Substitutions in a nanobody against a CopG-like ribbon-helix-helix protein

The target was a CopG-like ribbon-helix-helix domain-containing protein from Bacteria candidate phyla.

Target sequence: MPKNVTLQLPEELYEHLKQAAAALQQPVETVLVQVVQAGLPPAVEDLPPEQRDDFEIMARLSDCELWKIAHSSLSKAKQRQLSSLLNKNQLGNLTESEHRKLESLRQEVSLITLRKAHAYALLKWRNQRIPTLDELCQE

Starting nanobody, numbered sequentially along the chain: QVQLQESGGGLVQAGGSLRLSCAVSGITVSKAIVYWYRQAPGKQRELVAIILESGETLYADSAKGRFTISRDNTKNTVYLQMDNLKPEDTAVYYCNALGERDQYWGQGTQVTVSS

This is the structural model for those sequences.
């Protein structure tokens, strides 16, 4: 159900919206909704259900904690193992146990990648830029 | 080298309890963010609980009120106490540690809850 919200805009901002709306040949209200949507973090309902709690909890973390998530990676040992299994798979040489290991590693990479991307988006949204480690983890 | 070893899984009847352990070597557990995840057959891994470096704990909705994550710094071990277990809790449970630059995963421990 749509909700009605009433707000007062600074005159200068309203004139910018009006000019943008005229250029786009859209109502001011439509342009306003688009701008708000672009300024919000990714919505969790766009995620698979298994991932929604992870992302909702991530939104409650401190900037320092988010920075650590955003800059983490799969361990070097696991990266080498993944590369070896992918090469072997390309050659058609995987055993059943190696195939299961490859699938487990792919799940780990997928989760790490999603987690990093979301942490990065949250940091950018909260700060209008990506802070450095020193700015966040001084305390 | 960093290793995470889960243990404590098994078969339990609905309404029962289990305590999972994640023994960590190669990093100091109090300097890591540690997660418990679970993966049911045919599903992706989903979050269960987090313990932060500060010791603060956070829970997925499915775990709130039933599961408790905790940490023993002297044993370098993180625990997941699971109470009032349900058949839908059946999964392989994984611990995951986020160090300064790397993420580490254990091999998982199977939990099976029969009705």
């Amino acid at each position: 159900m749509p909700k009605n919200v009433t707000l007062q805009l600074p005159e200068e901002l309203y004139e910018h919206l009006k000019q943008a709306a005229a250029a786009l040949q859209q109502p001011v209200e439509t342009v306003l909704v688009q701008v708000v949507q672009a300024g919000l973090p990714p919505a969790v309902e766009d995620l698979p259900p298994e991932q929604r709690d992870d992302f909702e909890i991530m939104a409650r973390l401190s900037d320092c904690e988010l920075w650590k998530i955003a800059h983490s990676s799969l361990s070097k040992a696991k990266q080498r193992q993944l590369s070896s299994l992918l090469n072997k798979n390309q050659l058609g040489n995987l055993t059943e146990s190696e195939h299961r290991k490859l699938e487990s590693l792919r799940q780990e990479v997928s989760l790490i990648t999603l987690r990093k991307a979301h942490a990065y988006a949250l940091l950018k949204w909260r700060n209008q830029r990506i802070p450095t480690l020193d700015e966040l983890c001084q305390e | 080298q960093v290793q995470l070893q889960e243990s404590g899984g098994g078969l339990v009847q609905a309404g029962g309890s289990l305590r999972l352990s994640c023994a960590v070597s190669g990093i100091t557990v109090s300097k890591a963010i540690v997660y418990w995840y679970r993966q049911a057959p045919g599903k992706q891994r989903e979050l269960v609980a987090i313990i932060l470096e500060s010791g603060e704990t956070l829970y997925a909705d499915s775990a709130k009120g039933r599961f408790t994550i905790s940490r023993d710094n002297t044993k370098n071990t993180v625990y997941l106490q699971m109470d009032n277990l349900k058949p839908e809790d059946t999964a392989v449970y994984y611990c995951n540690a986020l160090g300064e630059r790397d993420q580490y995963w254990g091999q998982g421990t199977q939990v099976t809850v029969s009705s």

All structures and binding changes described here were computed, not measured.

Where Tyr35Phe + Asp102Asn was introduced into the starting nanobody, predicted affinity was preserved. Phe35 lay against target Arg115 as tyrosine had, suggesting that the hydroxyl was dispensable. Asp102 had rested on target Ser75, whereas Asn102 only grazed that loop. A few other contacts disappeared, including the salt bridge from binder Arg45 to target Glu108, without evident cost. The starting design remained the parent sequence, the best so far and the basis for the next variant.

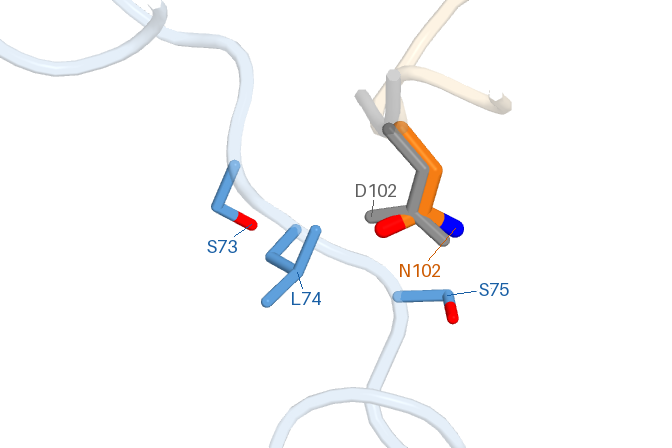
Asp102Asn, with the old side chain in gray, the new one in orange, and target Ser73, Leu74 and Ser75 in blue. Only one of the repeated predictions is pictured each time, with dashes for its possible hydrogen bonds; some don't hold up in repeat predictions, and the text doesn't count them.

Ile33Tyr + Tyr35Leu + Tyr104Asp was predicted to be unfavorable for binding. The original residues had contacted target Glu65, Arg115 and Ser75, respectively. The variant could not be placed reliably on the target, so its contacts offered no explanation, and it was dropped.

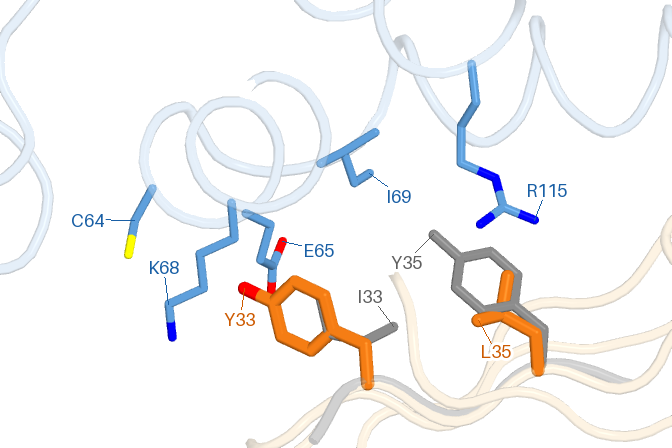
Ile33Tyr + Tyr35Leu overlaid on the parent's pose, near target Glu65, Lys68, Ile69 and Arg115.

Incorporating Glu53Asp + Ser54Asn + Leu58Asn reduced predicted affinity. In the parent sequence, Glu53 formed a salt bridge with target Lys68, Leu58 lay against target Ile57, and Ser54 had no steady partner. No dependable complex emerged. Shortening the acid or making a hydrophobic contact polar could each have hurt, and the parent was kept.

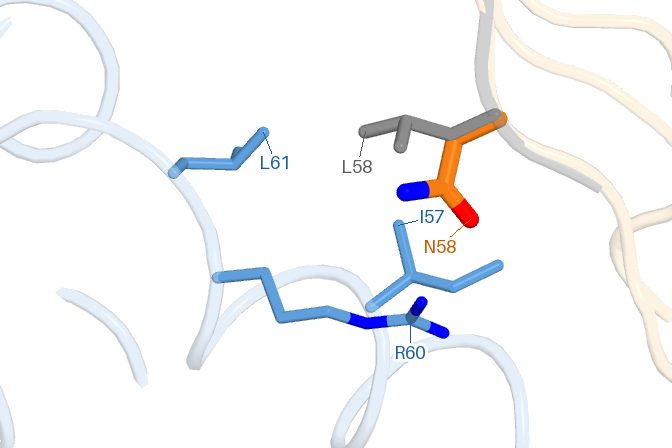
Leu58Asn overlaid on the parent's pose, beside target Ile57, Arg60 and Leu61.

The Glu56Arg variant was classified by the model as affinity-enhancing. The binder's glutamate had made no lasting contact, while arginine donated a hydrogen bond to the backbone of target Arg60. Its length and guanidinium group probably let it reach a carbonyl that glutamate could not use. Although binder Asp61 lost a backbone hydrogen bond to target Asp53, the balance was favorable, and Arg56 entered the parent sequence.

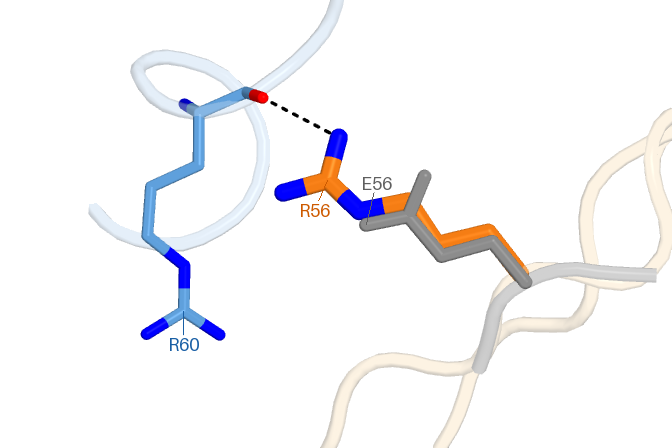
Glu56Arg beside target Arg60.

Against this parent sequence, Ile33Val + Leu52Phe + Tyr59Lys lost heavily on predicted affinity and was discarded. Binder Leu52 had nestled against target Leu61 and Glu65, while binder Ile33 and Tyr59 only brushed the target. The variant had no trustworthy pose. Position 52 was a plausible culprit because it had the firmest contacts, but three simultaneous changes could not establish that.

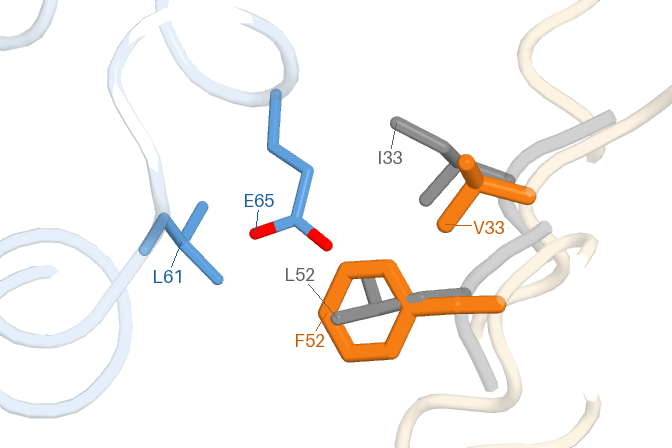
Leu52Phe + Ile33Val with target Leu61 and Glu65.

By the model's reckoning, Arg101Tyr bound about as well as the parent sequence. Both residues made a backbone-to-backbone hydrogen bond with target Ser73. Such a bond requires no particular side chain, which may explain why so different a residue was tolerated. The parent stayed unchanged.

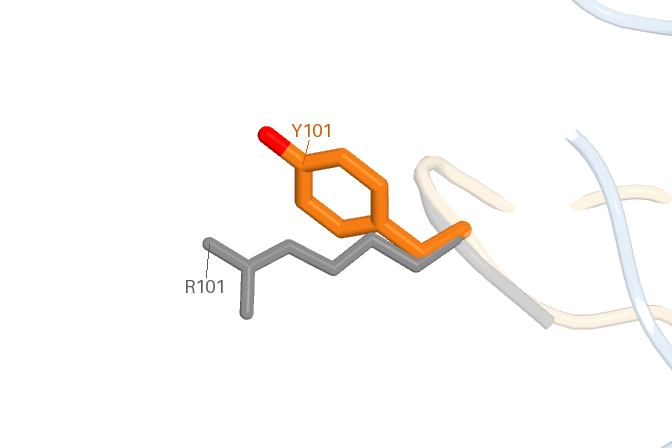
Arg101Tyr, with no target residue near enough to be drawn.

Where Leu98Trp was made, predicted affinity fell sharply. Leucine had sat against target Ile69, a natural pairing of aliphatic side chains, and tryptophan left the complex without a reliable arrangement. The indole was probably too bulky for this site, and the binder kept Leu98.

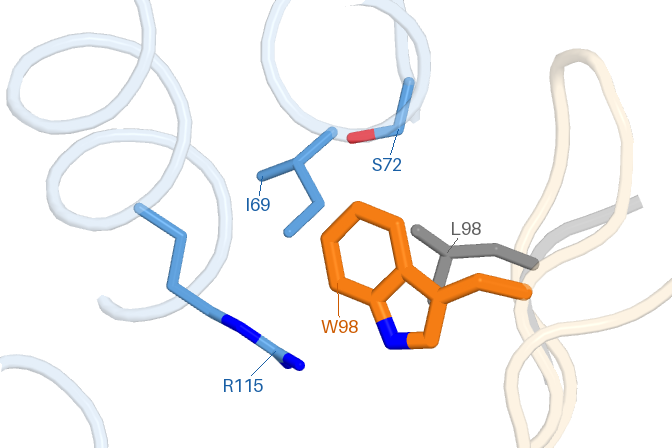
Leu98Trp among target Ile69, Ser72 and Arg115.

Arg56Lys + Tyr59Asp had an unfavorable computed effect on binding and was set aside. Lys56 lost the hydrogen bond to the backbone of target Arg60, while Asp59, like the tyrosine before it, made only glancing contact. This suggested that position 56 needed arginine's reach and geometry beyond a positive charge, although the new aspartate may also have contributed.

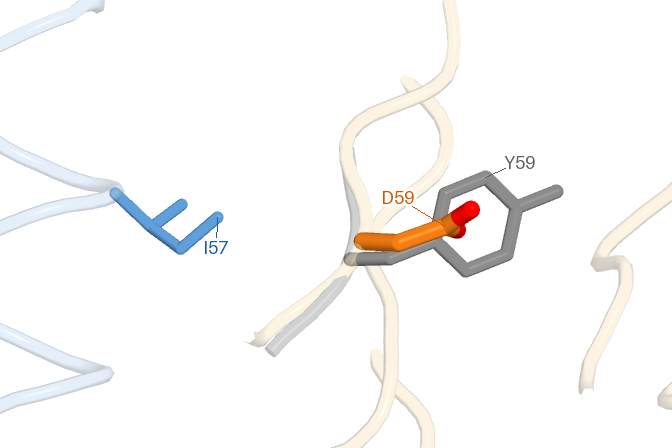
Tyr59Asp near target Ile57.

Incorporating Ile50Leu + Arg101Tyr + Asp102Ser did not appreciably alter predicted affinity. Binder position 50 still skimmed target Ile57, and Tyr101 retained the backbone bond to target Ser73. Ser102 gave up aspartate's contact with target Ser75 for faint ones with target Ser72 and Ser73, implying that the aspartate was not essential. The parent sequence stood.

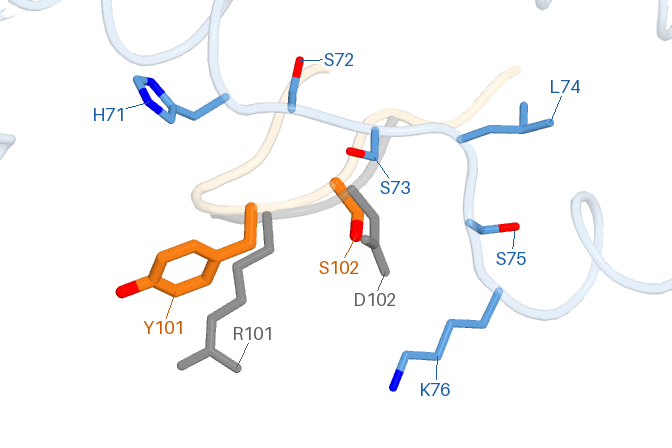
Arg101Tyr + Asp102Ser along the target stretch from His71 to Lys76.

The model classed Tyr35Phe + Asp102Gly as affinity-reducing, and it was not adopted. Phe35 still met target Arg115, but Gly102 lost the contact with target Ser75, and neighboring binder Arg101 lost its backbone bond to target Ser73. Because Phe35 had been tolerated alongside Asn102, glycine was the likelier cause. Its flexibility may have loosened the pairing between the binder's CDR3 loop and the target backbone.

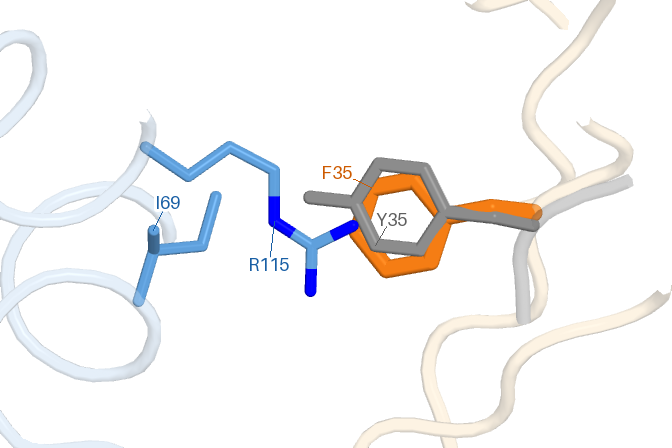
Tyr35Phe with target Ile69 and Arg115.

Against the parent sequence, Tyr35Trp + Arg101Tyr + Gln103Glu won on predicted affinity. The larger ring of Trp35 kept the contact with target Arg115 and also reached target Ile69. Glu103 replaced glutamine's hydrogen bond to that arginine with a salt bridge, while preserving hydrogen bonds to target Ser72 and Ser73 and contact with target Ile112. Tyr101 kept its backbone bond and had been neutral alone, so the added packing and charge pairing were the likelier sources of the gain. All three substitutions were carried forward.

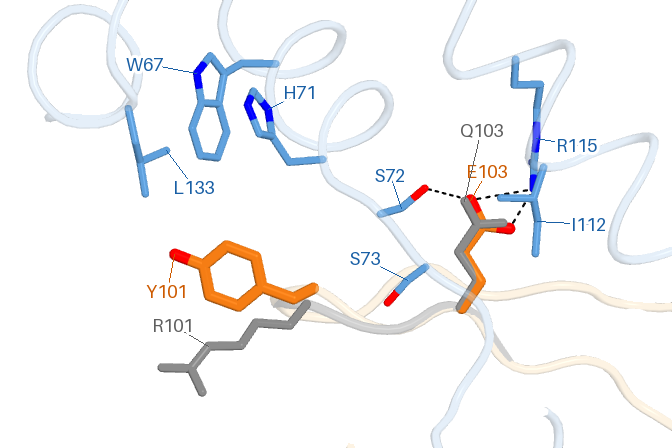
Gln103Glu + Arg101Tyr with target residues including Trp67, His71, Ser72, Ser73, Ile112 and Arg115.

In the model's estimation, Trp35Tyr + Ile50Leu + Asp102Ser was a weaker binder than the new parent sequence. Returning to Tyr35 removed that position's contact with target Ile69. Leu50 settled against target Ile57, and Ser102 lost aspartate's hydrogen bond to target Ser73 and its contact with target Ser75. The latter two substitutions had appeared in a neutral variant, so the result pointed indirectly to the value of Trp35, which was retained.

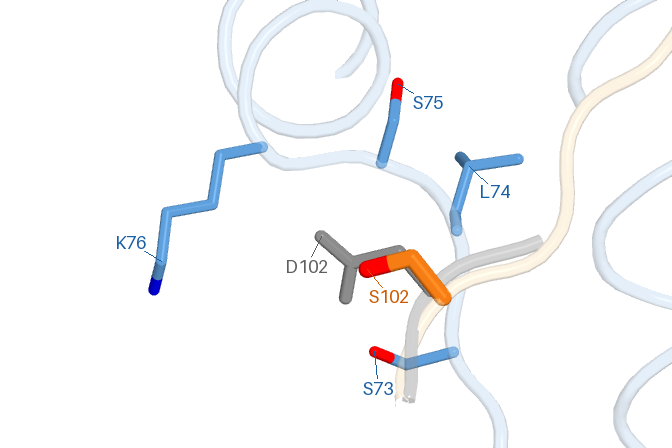
Asp102Ser beside target Ser73, Leu74, Ser75 and Lys76.

Where Tyr104Asp was made alone, predicted affinity held steady. Tyrosine had leaned on target Ser75, whereas aspartate formed a salt bridge with target Lys78 but also approached the like-charged target Glu108. Binder Asp102 and Glu103 lost some packing as well. These effects may have cancelled, showing why a new salt bridge has to be judged with its surroundings. The parent kept Tyr104.

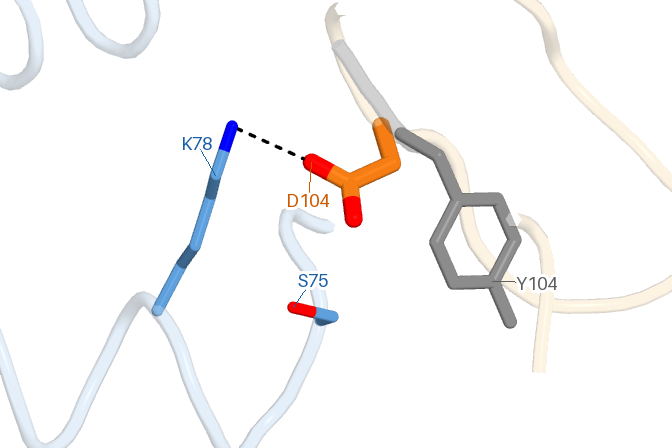
Tyr104Asp with target Ser75 and Lys78.

Leu52Phe on its own was computed to be strongly unfavorable. Leucine's fit against target Leu61 and Glu65 gave way to a complex that could not be modelled with confidence. This substitution was therefore enough to cause a loss like that of the earlier triple variant containing it. A rigid aromatic ring apparently could not stand in for the smaller branched chain, and Leu52 stayed.

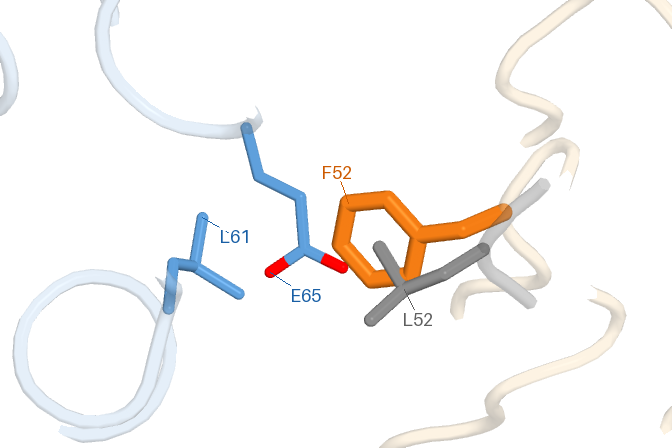
Leu52Phe beside target Leu61 and Glu65.

Incorporating Leu52Asn + Glu53Asp + Leu58Ile greatly reduced expected affinity, leaving the parent in place. These CDR2 positions had supplied packing against target Leu61, Glu65 and Ile57, plus the salt bridge to target Lys68. With no credible pose, blame could not be divided, though the result was consistent with position 52 needing both leucine's shape and its hydrophobicity.

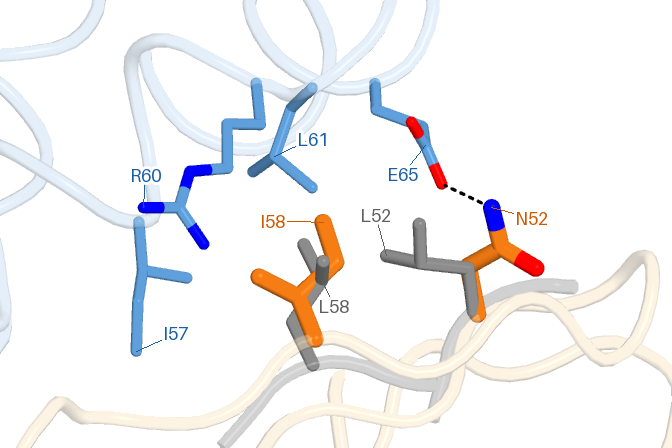
Leu58Ile + Leu52Asn with target Ile57, Arg60, Leu61 and Glu65.

Gly99His + Asp102Ser fell into the affinity-enhancing class in the predictions. Neither glycine nor histidine at position 99 had a steady target contact, and Ser102 surrendered aspartate's interactions with target Ser73 and Ser75 for a light touch on the former. The substituted residues' own contacts thus did not explain the gain. Nearby, however, binder Tyr101 gained packing against target Lys68 and His71, and binder Glu103 against target Ser73, suggesting that CDR3 had settled more closely. Ser102 had accompanied no improvement before, hinting at a role for His99, which was never tested alone. Both joined the parent sequence.

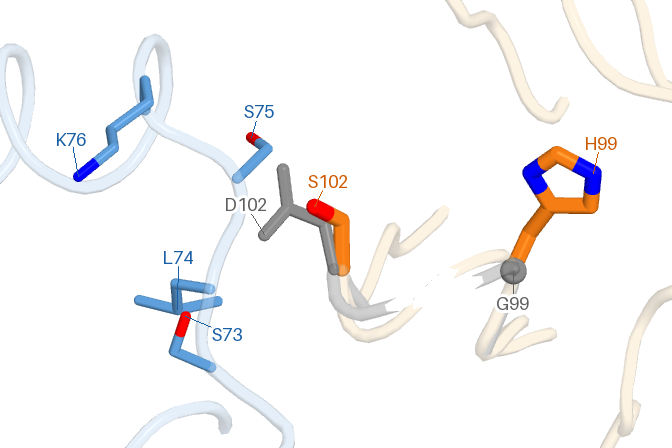
Asp102Ser + Gly99His near target Ser73, Leu74, Ser75 and Lys76.

Compared with that parent sequence, Leu98Glu + Glu103Ala + Tyr104His lost by a wide margin on predicted affinity. Glu98 exchanged leucine's packing against target Lys68, Ile69 and Ser72 for a hydrogen bond to that serine and a salt bridge to target Arg115, the very bonds that Ala103 had given up. His104 scarcely reached target Ser75, and binder Tyr37 lost its hydrogen bond to target Asp54. Moving the acid seemingly sacrificed a hydrophobic contact just to recover existing polar ones. The variant was rejected.

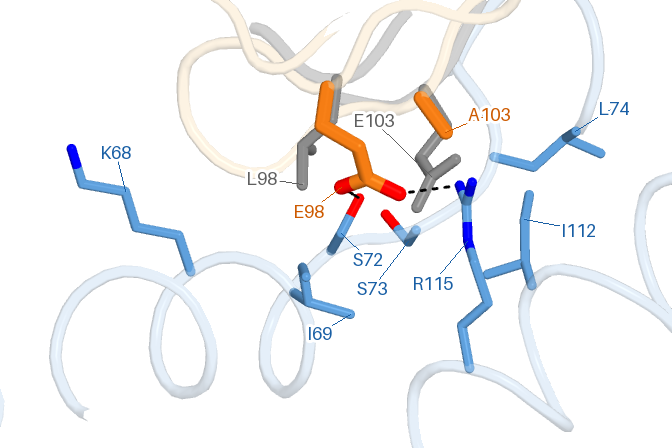
Glu103Ala + Leu98Glu with target residues including Lys68, Ile69, Ser72, Ile112 and Arg115.

By the model's reckoning, Glu53Asp + Arg56Gly + Tyr101Ser was a far weaker binder than the parent sequence. Binder Asp53 kept the salt bridge to target Lys68 but sat close to the negative charge of target Glu65. Gly56 lost the bond to the backbone of target Arg60. Ser101 retained the backbone bond to target Ser73 but lacked tyrosine's packing against target Trp67, Lys68 and His71. Each change could have contributed, and none was kept.

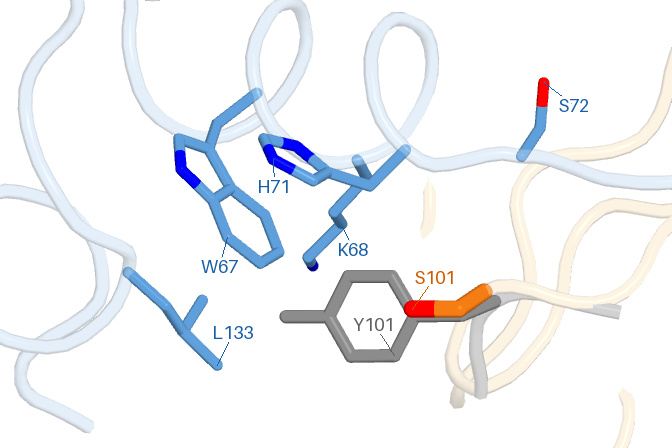
Tyr101Ser with target Trp67, Lys68, His71, Ser72 and Leu133.

The best design overall carried Tyr35Trp + Glu56Arg + Gly99His + Arg101Tyr + Asp102Ser + Gln103Glu. It had a confidently modelled interface and was predicted to bind far better than the starting nanobody.

Final sequence: QVQLQESGGGLVQAGGSLRLSCAVSGITVSKAIVWWYRQAPGKQRELVAIILESGRTLYADSAKGRFTISRDNTKNTVYLQMDNLKPEDTAVYYCNALHEYSEYWGQGTQVTVSS

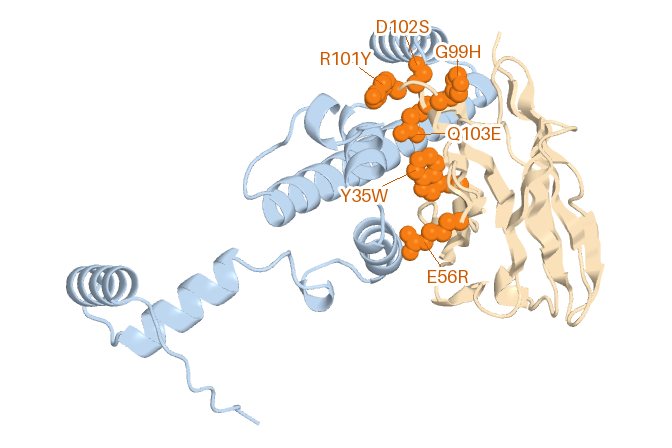
The whole final complex, with the target in pale blue, the binder in pale orange, and side chains that differ from the start as orange spheres.

Taken together, the predictions favored a binder that surrounded target Ile69 and Arg115 with tryptophan at position 35, leucine at 98 and glutamate at 103, combining hydrophobic packing with a salt bridge. They also favored a CDR3 whose backbone paired with target Ser73 through positions 101 and 103. With His99 and Ser102 in that loop, a tyrosine at 101 could lie against target Trp67, Lys68 and His71. Position 104 accepted either tyrosine or aspartate.

In CDR2, the preferred residues were leucines at 52 and 58 against target Leu61 and Ile57, glutamate at 53 for target Lys68, and arginine at 56 for the backbone of target Arg60. The binder's framework residues Tyr37, Arg45, Leu47 and Trp105, along with Asn96 in CDR3, also supported the interface but were never varied.

The clearest changes to avoid were aromatic bulk at 52 or 98, since Phe52 and Trp98 each caused a large predicted loss alone. Evidence from combined substitutions, and therefore less certain, also argued against polar replacements for the leucines at 52, 58 and 98, a shorter acid at 53, lysine or glycine at 56, glycine at 102, and alanine at 103.